# Side-chain replacements in a nanobody against a glutaredoxin domain-containing protein

The target sequence, from a glutaredoxin domain-containing protein of Candidatus Methanomassiliicoccus intestinalis: MSDLILFTKPDCQKCDYIKKRIPEDVKIRIIDMTTTDGLAEAAYYEILEKNLPILVADEEVVEGAINILSCINSRKD

The starting nanobody (VHH): QVQLVETGGGLVQAGGSLRLSCVASGGTYIIDSIGWFRQAPGKERDFVAGIQLSRGTTYYQDSVKGRFTISRDNAKNTVYLQMNSLKPEDTAVYYCKALARRPDLPGRMILVWGRGTLVTVSS

In silico complex, binder last:
Amino acid sequence: MSDLILFTKPDCQKCDYIKKRIPEDVKIRIIDMTTTDGLAEAAYYEILEKNLPILVADEEVVEGAINILSCINSRKD
Amino acid sequence: QVQLVETGGGLVQAGGSLRLSCVASGGTYIIDSIGWFRQAPGKERDFVAGIQLSRGTTYYQDSVKGRFTISRDNAKNTVYLQMNSLKPEDTAVYYCKALARRPDLPGRMILVWGRGTLVTVSS
């Protein structure tokens, strides 16, 4: 089972775009990077300087709303 | 293709210093960043310090700020962790970790761990 983590921030239109399109049966953790715990987890995945949103899927890090949705939607076919 | 090898671990007395090295090769991958992590017995693997390789930006966990310094030598493809004023609580296996990408697949990156090096700080 793949662990999915979506890193987001407030006032982020791309983040909102993705959230509205996540299938309801997909298990995904959504993390606000402006929080202390969110920053600590972002440091663990080495994405502190990356543009949000960022998806972490196991050992893969994906940026860009289209890439992220493609990764979420192609997780098991 | 991405390979990371840590060296420089060992036994040191409290107050002492060690320098860890992470020799990184990406093959066809470009390595965007290198981070140092540590895992003490019975604990989770924690972030220590990181460096973004294109800009040289560095990041540190609060507990090591002022004592540890991350740096790089681009000619040797090596990232260093200089650890000064070591304390027994710094005892851990230290790992480097790379975030790497293929130039032909922008926006798709991978995380790769090294095998670790043991640092023991005696009181």

The site centered on two glutamate-rich stretches of the target: a helix end and loop from Ala43 to Lys50, and a mostly strand segment from Glu59 to Glu63. The binder's three CDR loops met the first, with framework residues resting on its helix, while CDR3 also paired with the backbone of the second. Residues are numbered sequentially along each chain, not by an antibody scheme.

All structures and binding outcomes here were computed, and none came from an assay. Each candidate was made from, and compared with, the best design up to that point, called the parent sequence.

The first candidate combined Ile34 to Pro in CDR1 with Leu99 to Tyr in CDR3. Ile34 had only grazed target Glu46, whereas Leu99 had lain against target Glu46 and Val61, its backbone hydrogen-bonding to the glutamate. The variant was predicted to bind far less strongly than the parent sequence. No reliable pose emerged. Proline may have distorted the backbone or tyrosine crowded the interface, but their effects were not separated.

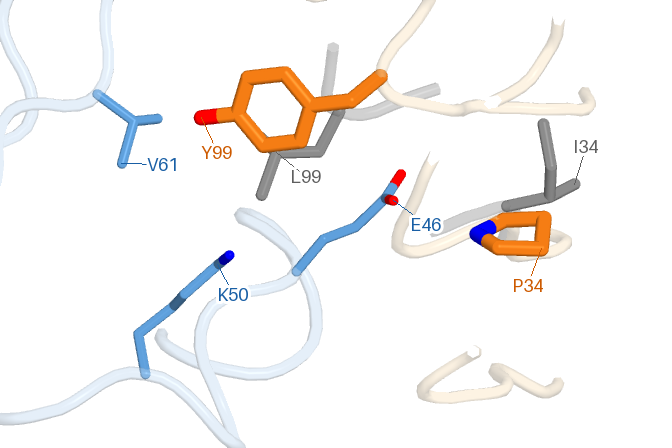
Ile34 to Pro and Leu99 to Tyr on the parent pose, with old side chains gray, new ones orange, and target Glu46, Lys50 and Val61 blue. These views use one predicted model apiece and draw its polar contacts as dashes; the text counts only contacts that most of the models share.

Arg55 to Lys altered a CDR2 residue that just brushed target Glu49. The change was neutral for predicted binding and was not kept. Lysine made the same marginal contact, suggesting that either positive side chain served at this edge.

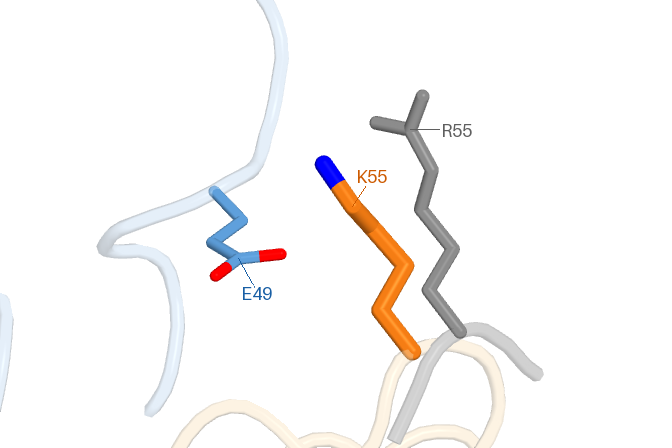
Arg55 to Lys beside target Glu49.

Gly107 to Gln added a side chain where the CDR3 backbone hydrogen-bonded to that of target Glu63. In silico, affinity declined sharply. The binder could not be placed with confidence, perhaps because this pairing needed glycine's small size or unusual backbone freedom.

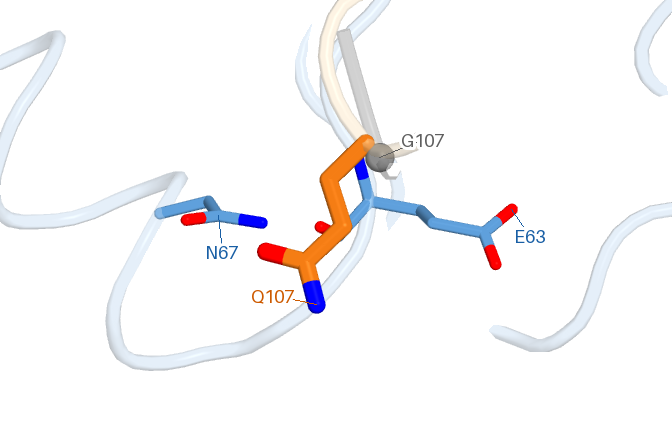
Gly107 to Gln on the parent pose, with target Glu63 and Asn67.

Thr57 to His in CDR2 came with Arg108 to Trp in CDR3. Thr57 had touched and hydrogen-bonded to target Glu49, while Arg108 had formed a salt bridge with target Glu60 and rested on Val62. Modelled binding was much weaker, and the pose was uncertain. Tryptophan cannot form that salt bridge, a plausible cause, although histidine may have contributed.

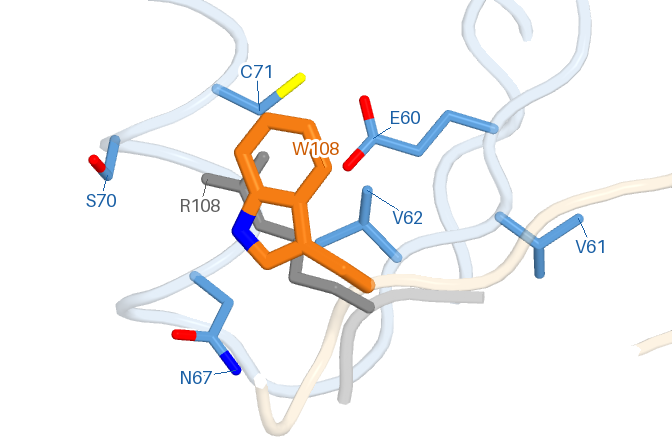
Arg108 to Trp on the parent pose, near target Glu60, Val62, Asn67 and Cys71.

Leu105 to Asn replaced a CDR3 residue that had no lasting contact with the target. The change helped predicted binding and entered the parent sequence. Asn105 hydrogen-bonded to target Asn67, so the amide probably supplied a polar partner that leucine could not. Binder Leu99 also reached target Lys50, and binder Arg101 gained a salt bridge with target Glu63 while approaching the like charge of Lys50.

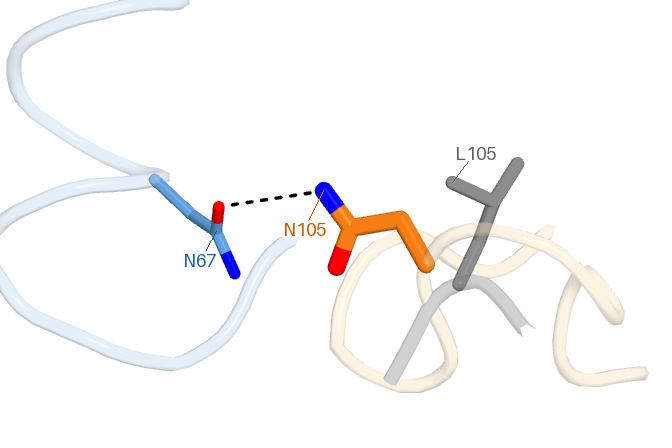
Leu105 to Asn beside target Asn67.

Arg108 to Lys preserved the charge of a binder residue that bridged to target Glu60 and now lay against Val62, Asn67 and Cys71. Computed affinity fell steeply. Lysine held no consistent target contact, and binder Leu99 lost its packing against target Lys50. Charge alone was apparently insufficient without arginine's longer reach and flat guanidinium group.

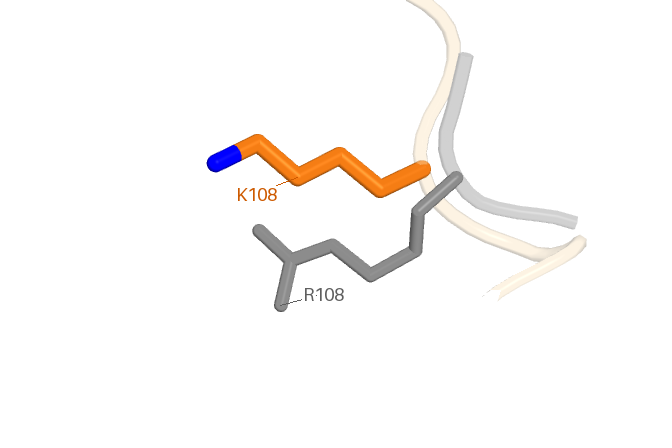
Arg108 to Lys, with the parent binder laid onto the variant's pose.

Tyr59 to Ile changed a CDR2 residue that rested on target Leu48 and Glu49 and hydrogen-bonded to the latter. The candidate was expected to bind about as strongly as the parent sequence, which stayed unchanged. Isoleucine kept the packing without the hydrogen bond, and binder Gln52 lost contact with target Glu49. Packing seemed to matter more here than the hydroxyl.

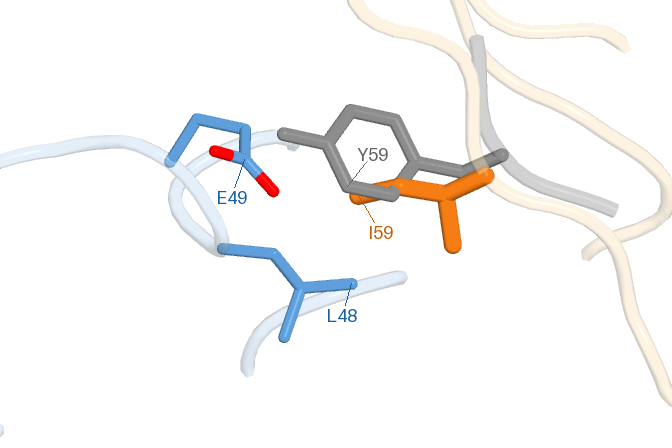
Tyr59 to Ile beside target Leu48 and Glu49.

Gln52 to Tyr enlarged a CDR2 residue that leaned on target Glu49. The replacement benefited modelled binding and was carried forward with Asn105. Tyrosine spread across target Glu46, Leu48 and Glu49 and hydrogen-bonded to the Leu48 backbone, while binder Leu99 regained its backbone hydrogen bond to target Glu46. A broad ring with a polar tip probably covered this loop more fully than glutamine had.

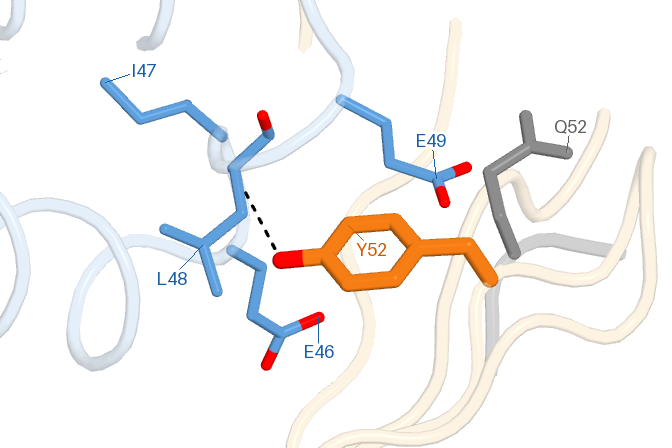
Gln52 to Tyr with target Glu46, Ile47, Leu48 and Glu49.

Ile34 to Arg placed a positive charge at a CDR1 position in glancing contact with target Glu46. Affinity declined in silico. Arginine engaged Glu46 no further, binder Phe47 lost target Ala43, and binder Arg108 shifted its packing from target Val62 to Glu60. This position usually faces a nanobody's core, so the charge may have disturbed the fold beneath the interface.

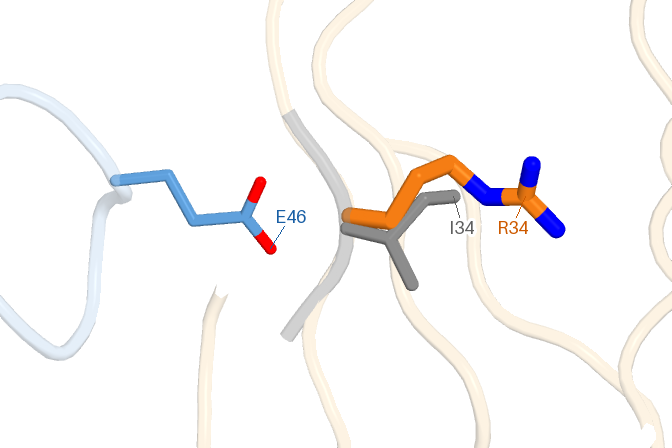
Ile34 to Arg near target Glu46.

Gly35 to Val added bulk to the next CDR1 residue, which also scarcely met target Glu46. The variant was predicted to bind far more weakly. It had no dependable pose, and a branched side chain may simply have lacked room.

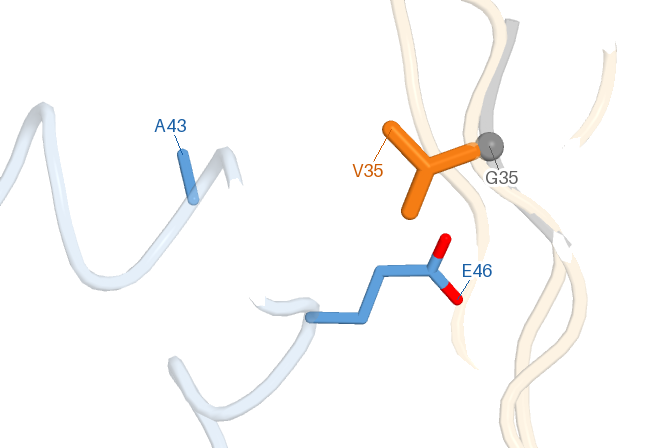
Gly35 to Val on the parent pose, with target Ala43 and Glu46.

Met109 to Leu altered a CDR3 residue that contacted target Lys50, Val61 and Glu63 and paired with the Val61 backbone. The change made little difference to computed binding, and methionine stayed. Leucine kept these contacts except Lys50, while binder Arg108 lost target Asn67. The preserved backbone bond and hydrophobic packing likely sufficed.

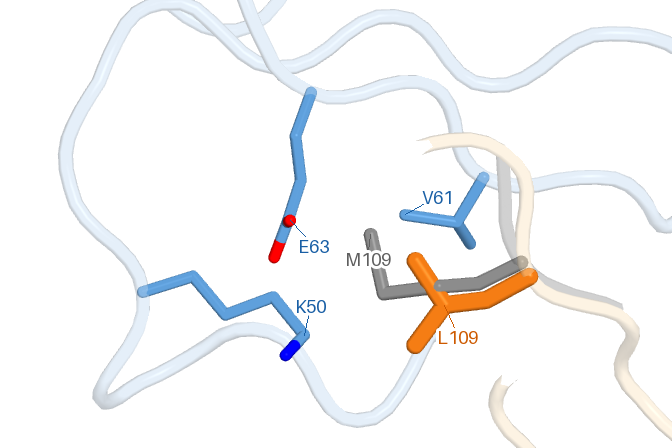
Met109 to Leu with target Lys50, Val61 and Glu63.

Ala98 to Arg lengthened a CDR3 residue that lightly touched target Glu46. Predicted affinity dropped far below that of the parent sequence. No convincing complex was obtained, suggesting that arginine could not be accommodated despite the nearby negative charge.

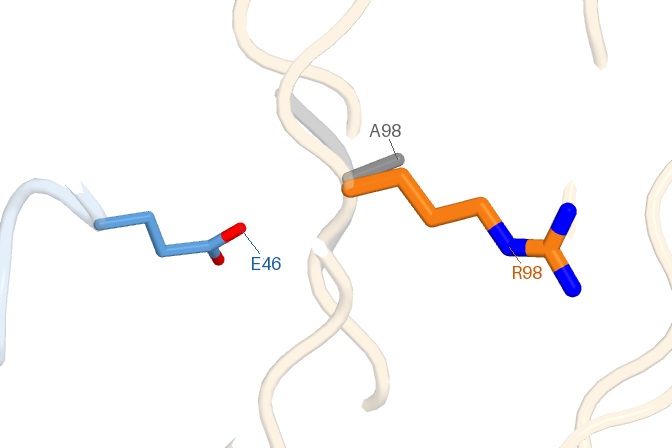
Ala98 to Arg on the parent pose, near target Glu46.

Tyr52 to Glu was paired with Lys97 to Gln in CDR3. Tyr52 had covered target Glu46, Leu48 and Glu49, while Lys97 had hydrogen-bonded to the backbone of target Tyr44 and lain against Glu46. The candidate was expected to bind much less strongly, and its pose was unresolved. Adding a negative charge and removing a positive one beside an acidic loop could both have hurt, as could losing the ring.

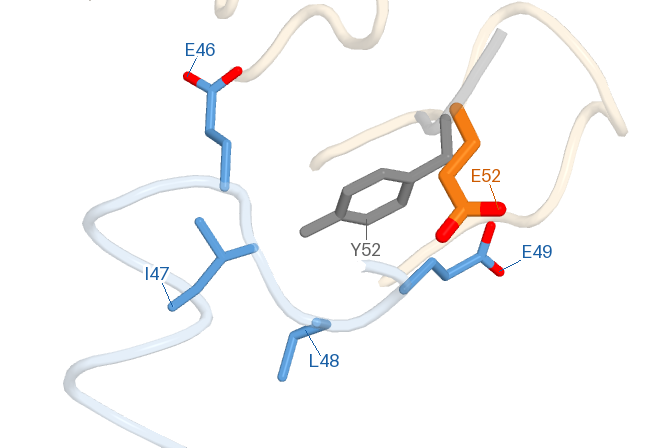
Tyr52 to Glu on the parent pose, with target Glu46, Ile47, Leu48 and Glu49.

Ser33 to Thr added a methyl group to a CDR1 residue hydrogen-bonded to target Glu46. The change hurt predicted binding badly. Threonine only skimmed Glu46, and binder Arg108 lost contact with target Asn67. The methyl may have kept the hydroxyl from adopting its bonding position.

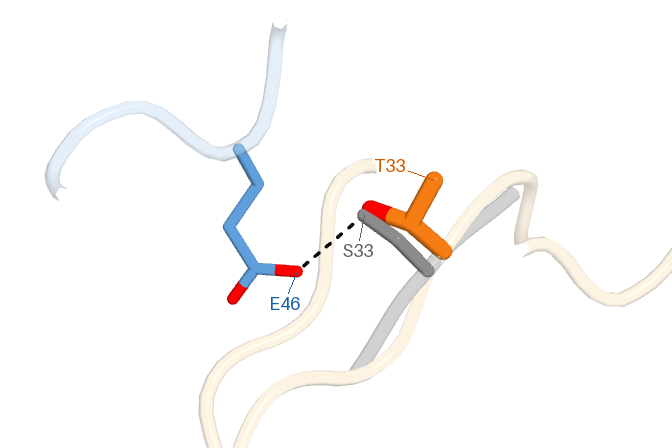
Ser33 to Thr beside target Glu46.

Ser54 to Glu and Thr57 to Ser were made together in CDR2. Ser54 had no persistent target contact, while Thr57 touched and hydrogen-bonded to target Glu49. In silico, affinity improved, and both replacements joined the parent sequence. Ser57 kept the hydrogen bond without the packing, and Glu54 found no stable target partner. These contacts did not explain the gain, and neither replacement could be credited alone.

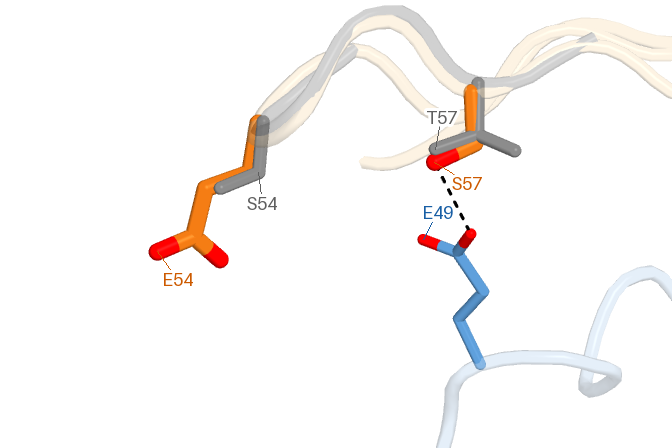
Ser54 to Glu and Thr57 to Ser, with target Glu49.

Lys97 to Tyr replaced the CDR3 residue that bonded to the backbone of target Tyr44 and rested against Glu46. Modelled binding was far weaker than for the parent sequence. No trustworthy pose was found. A rigid, neutral ring probably could not stand in for a flexible, positive side chain between a backbone carbonyl and a glutamate.

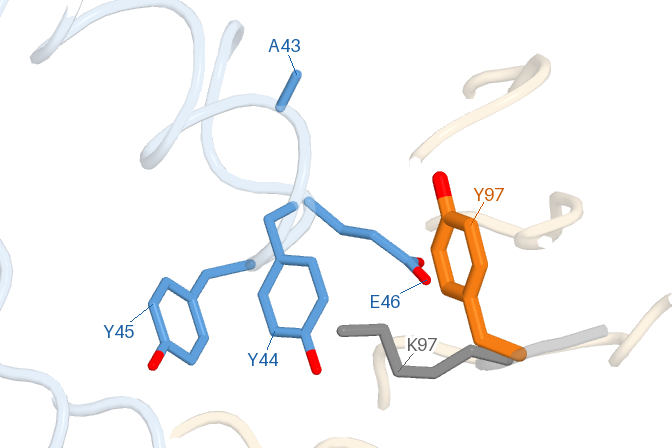
Lys97 to Tyr on the parent pose, with target Ala43, Tyr44, Tyr45 and Glu46.

The best design carried Gln52 to Tyr, Ser54 to Glu, Thr57 to Ser and Leu105 to Asn. It had a confidently modelled interface and was predicted to bind far better than the starting nanobody.

Its sequence: QVQLVETGGGLVQAGGSLRLSCVASGGTYIIDSIGWFRQAPGKERDFVAGIYLERGSTYYQDSVKGRFTISRDNAKNTVYLQMNSLKPEDTAVYYCKALARRPDNPGRMILVWGRGTLVTVSS

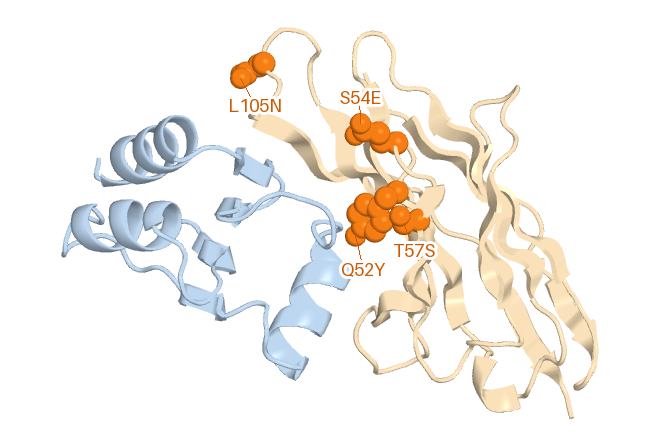
The whole final complex, with the target pale blue, the binder pale orange and side chains that differ from the start as orange spheres.

Around the target's acidic loop, the predictions favored a binder with serine at 33 for target Glu46, tyrosine at 52 across the loop, and lysine at 97 for the backbone of target Tyr44. A small hydroxyl side chain at binder position 57 bonded to target Glu49, and position 59 accepted tyrosine or isoleucine. The final interface also retained binder Asp32 paired with target Lys50, binder Leu99 on target Glu46 and Val61, and framework Phe37, Phe47 and Trp113 on the target helix, although none was varied alone.

Along the target's strand, the predictions favored backbone pairing through binder Gly107, Met109 and Leu111, with leucine tolerated at 109, arginine at 108 for target Glu60, and asparagine at 105 for the nearby target Asn67. They disfavored added bulk at binder positions 35, 98 and 107, and arginine at 34 or 98 despite the neighboring glutamate. Even conservative replacements, threonine at 33 and lysine at 108, carried large predicted costs.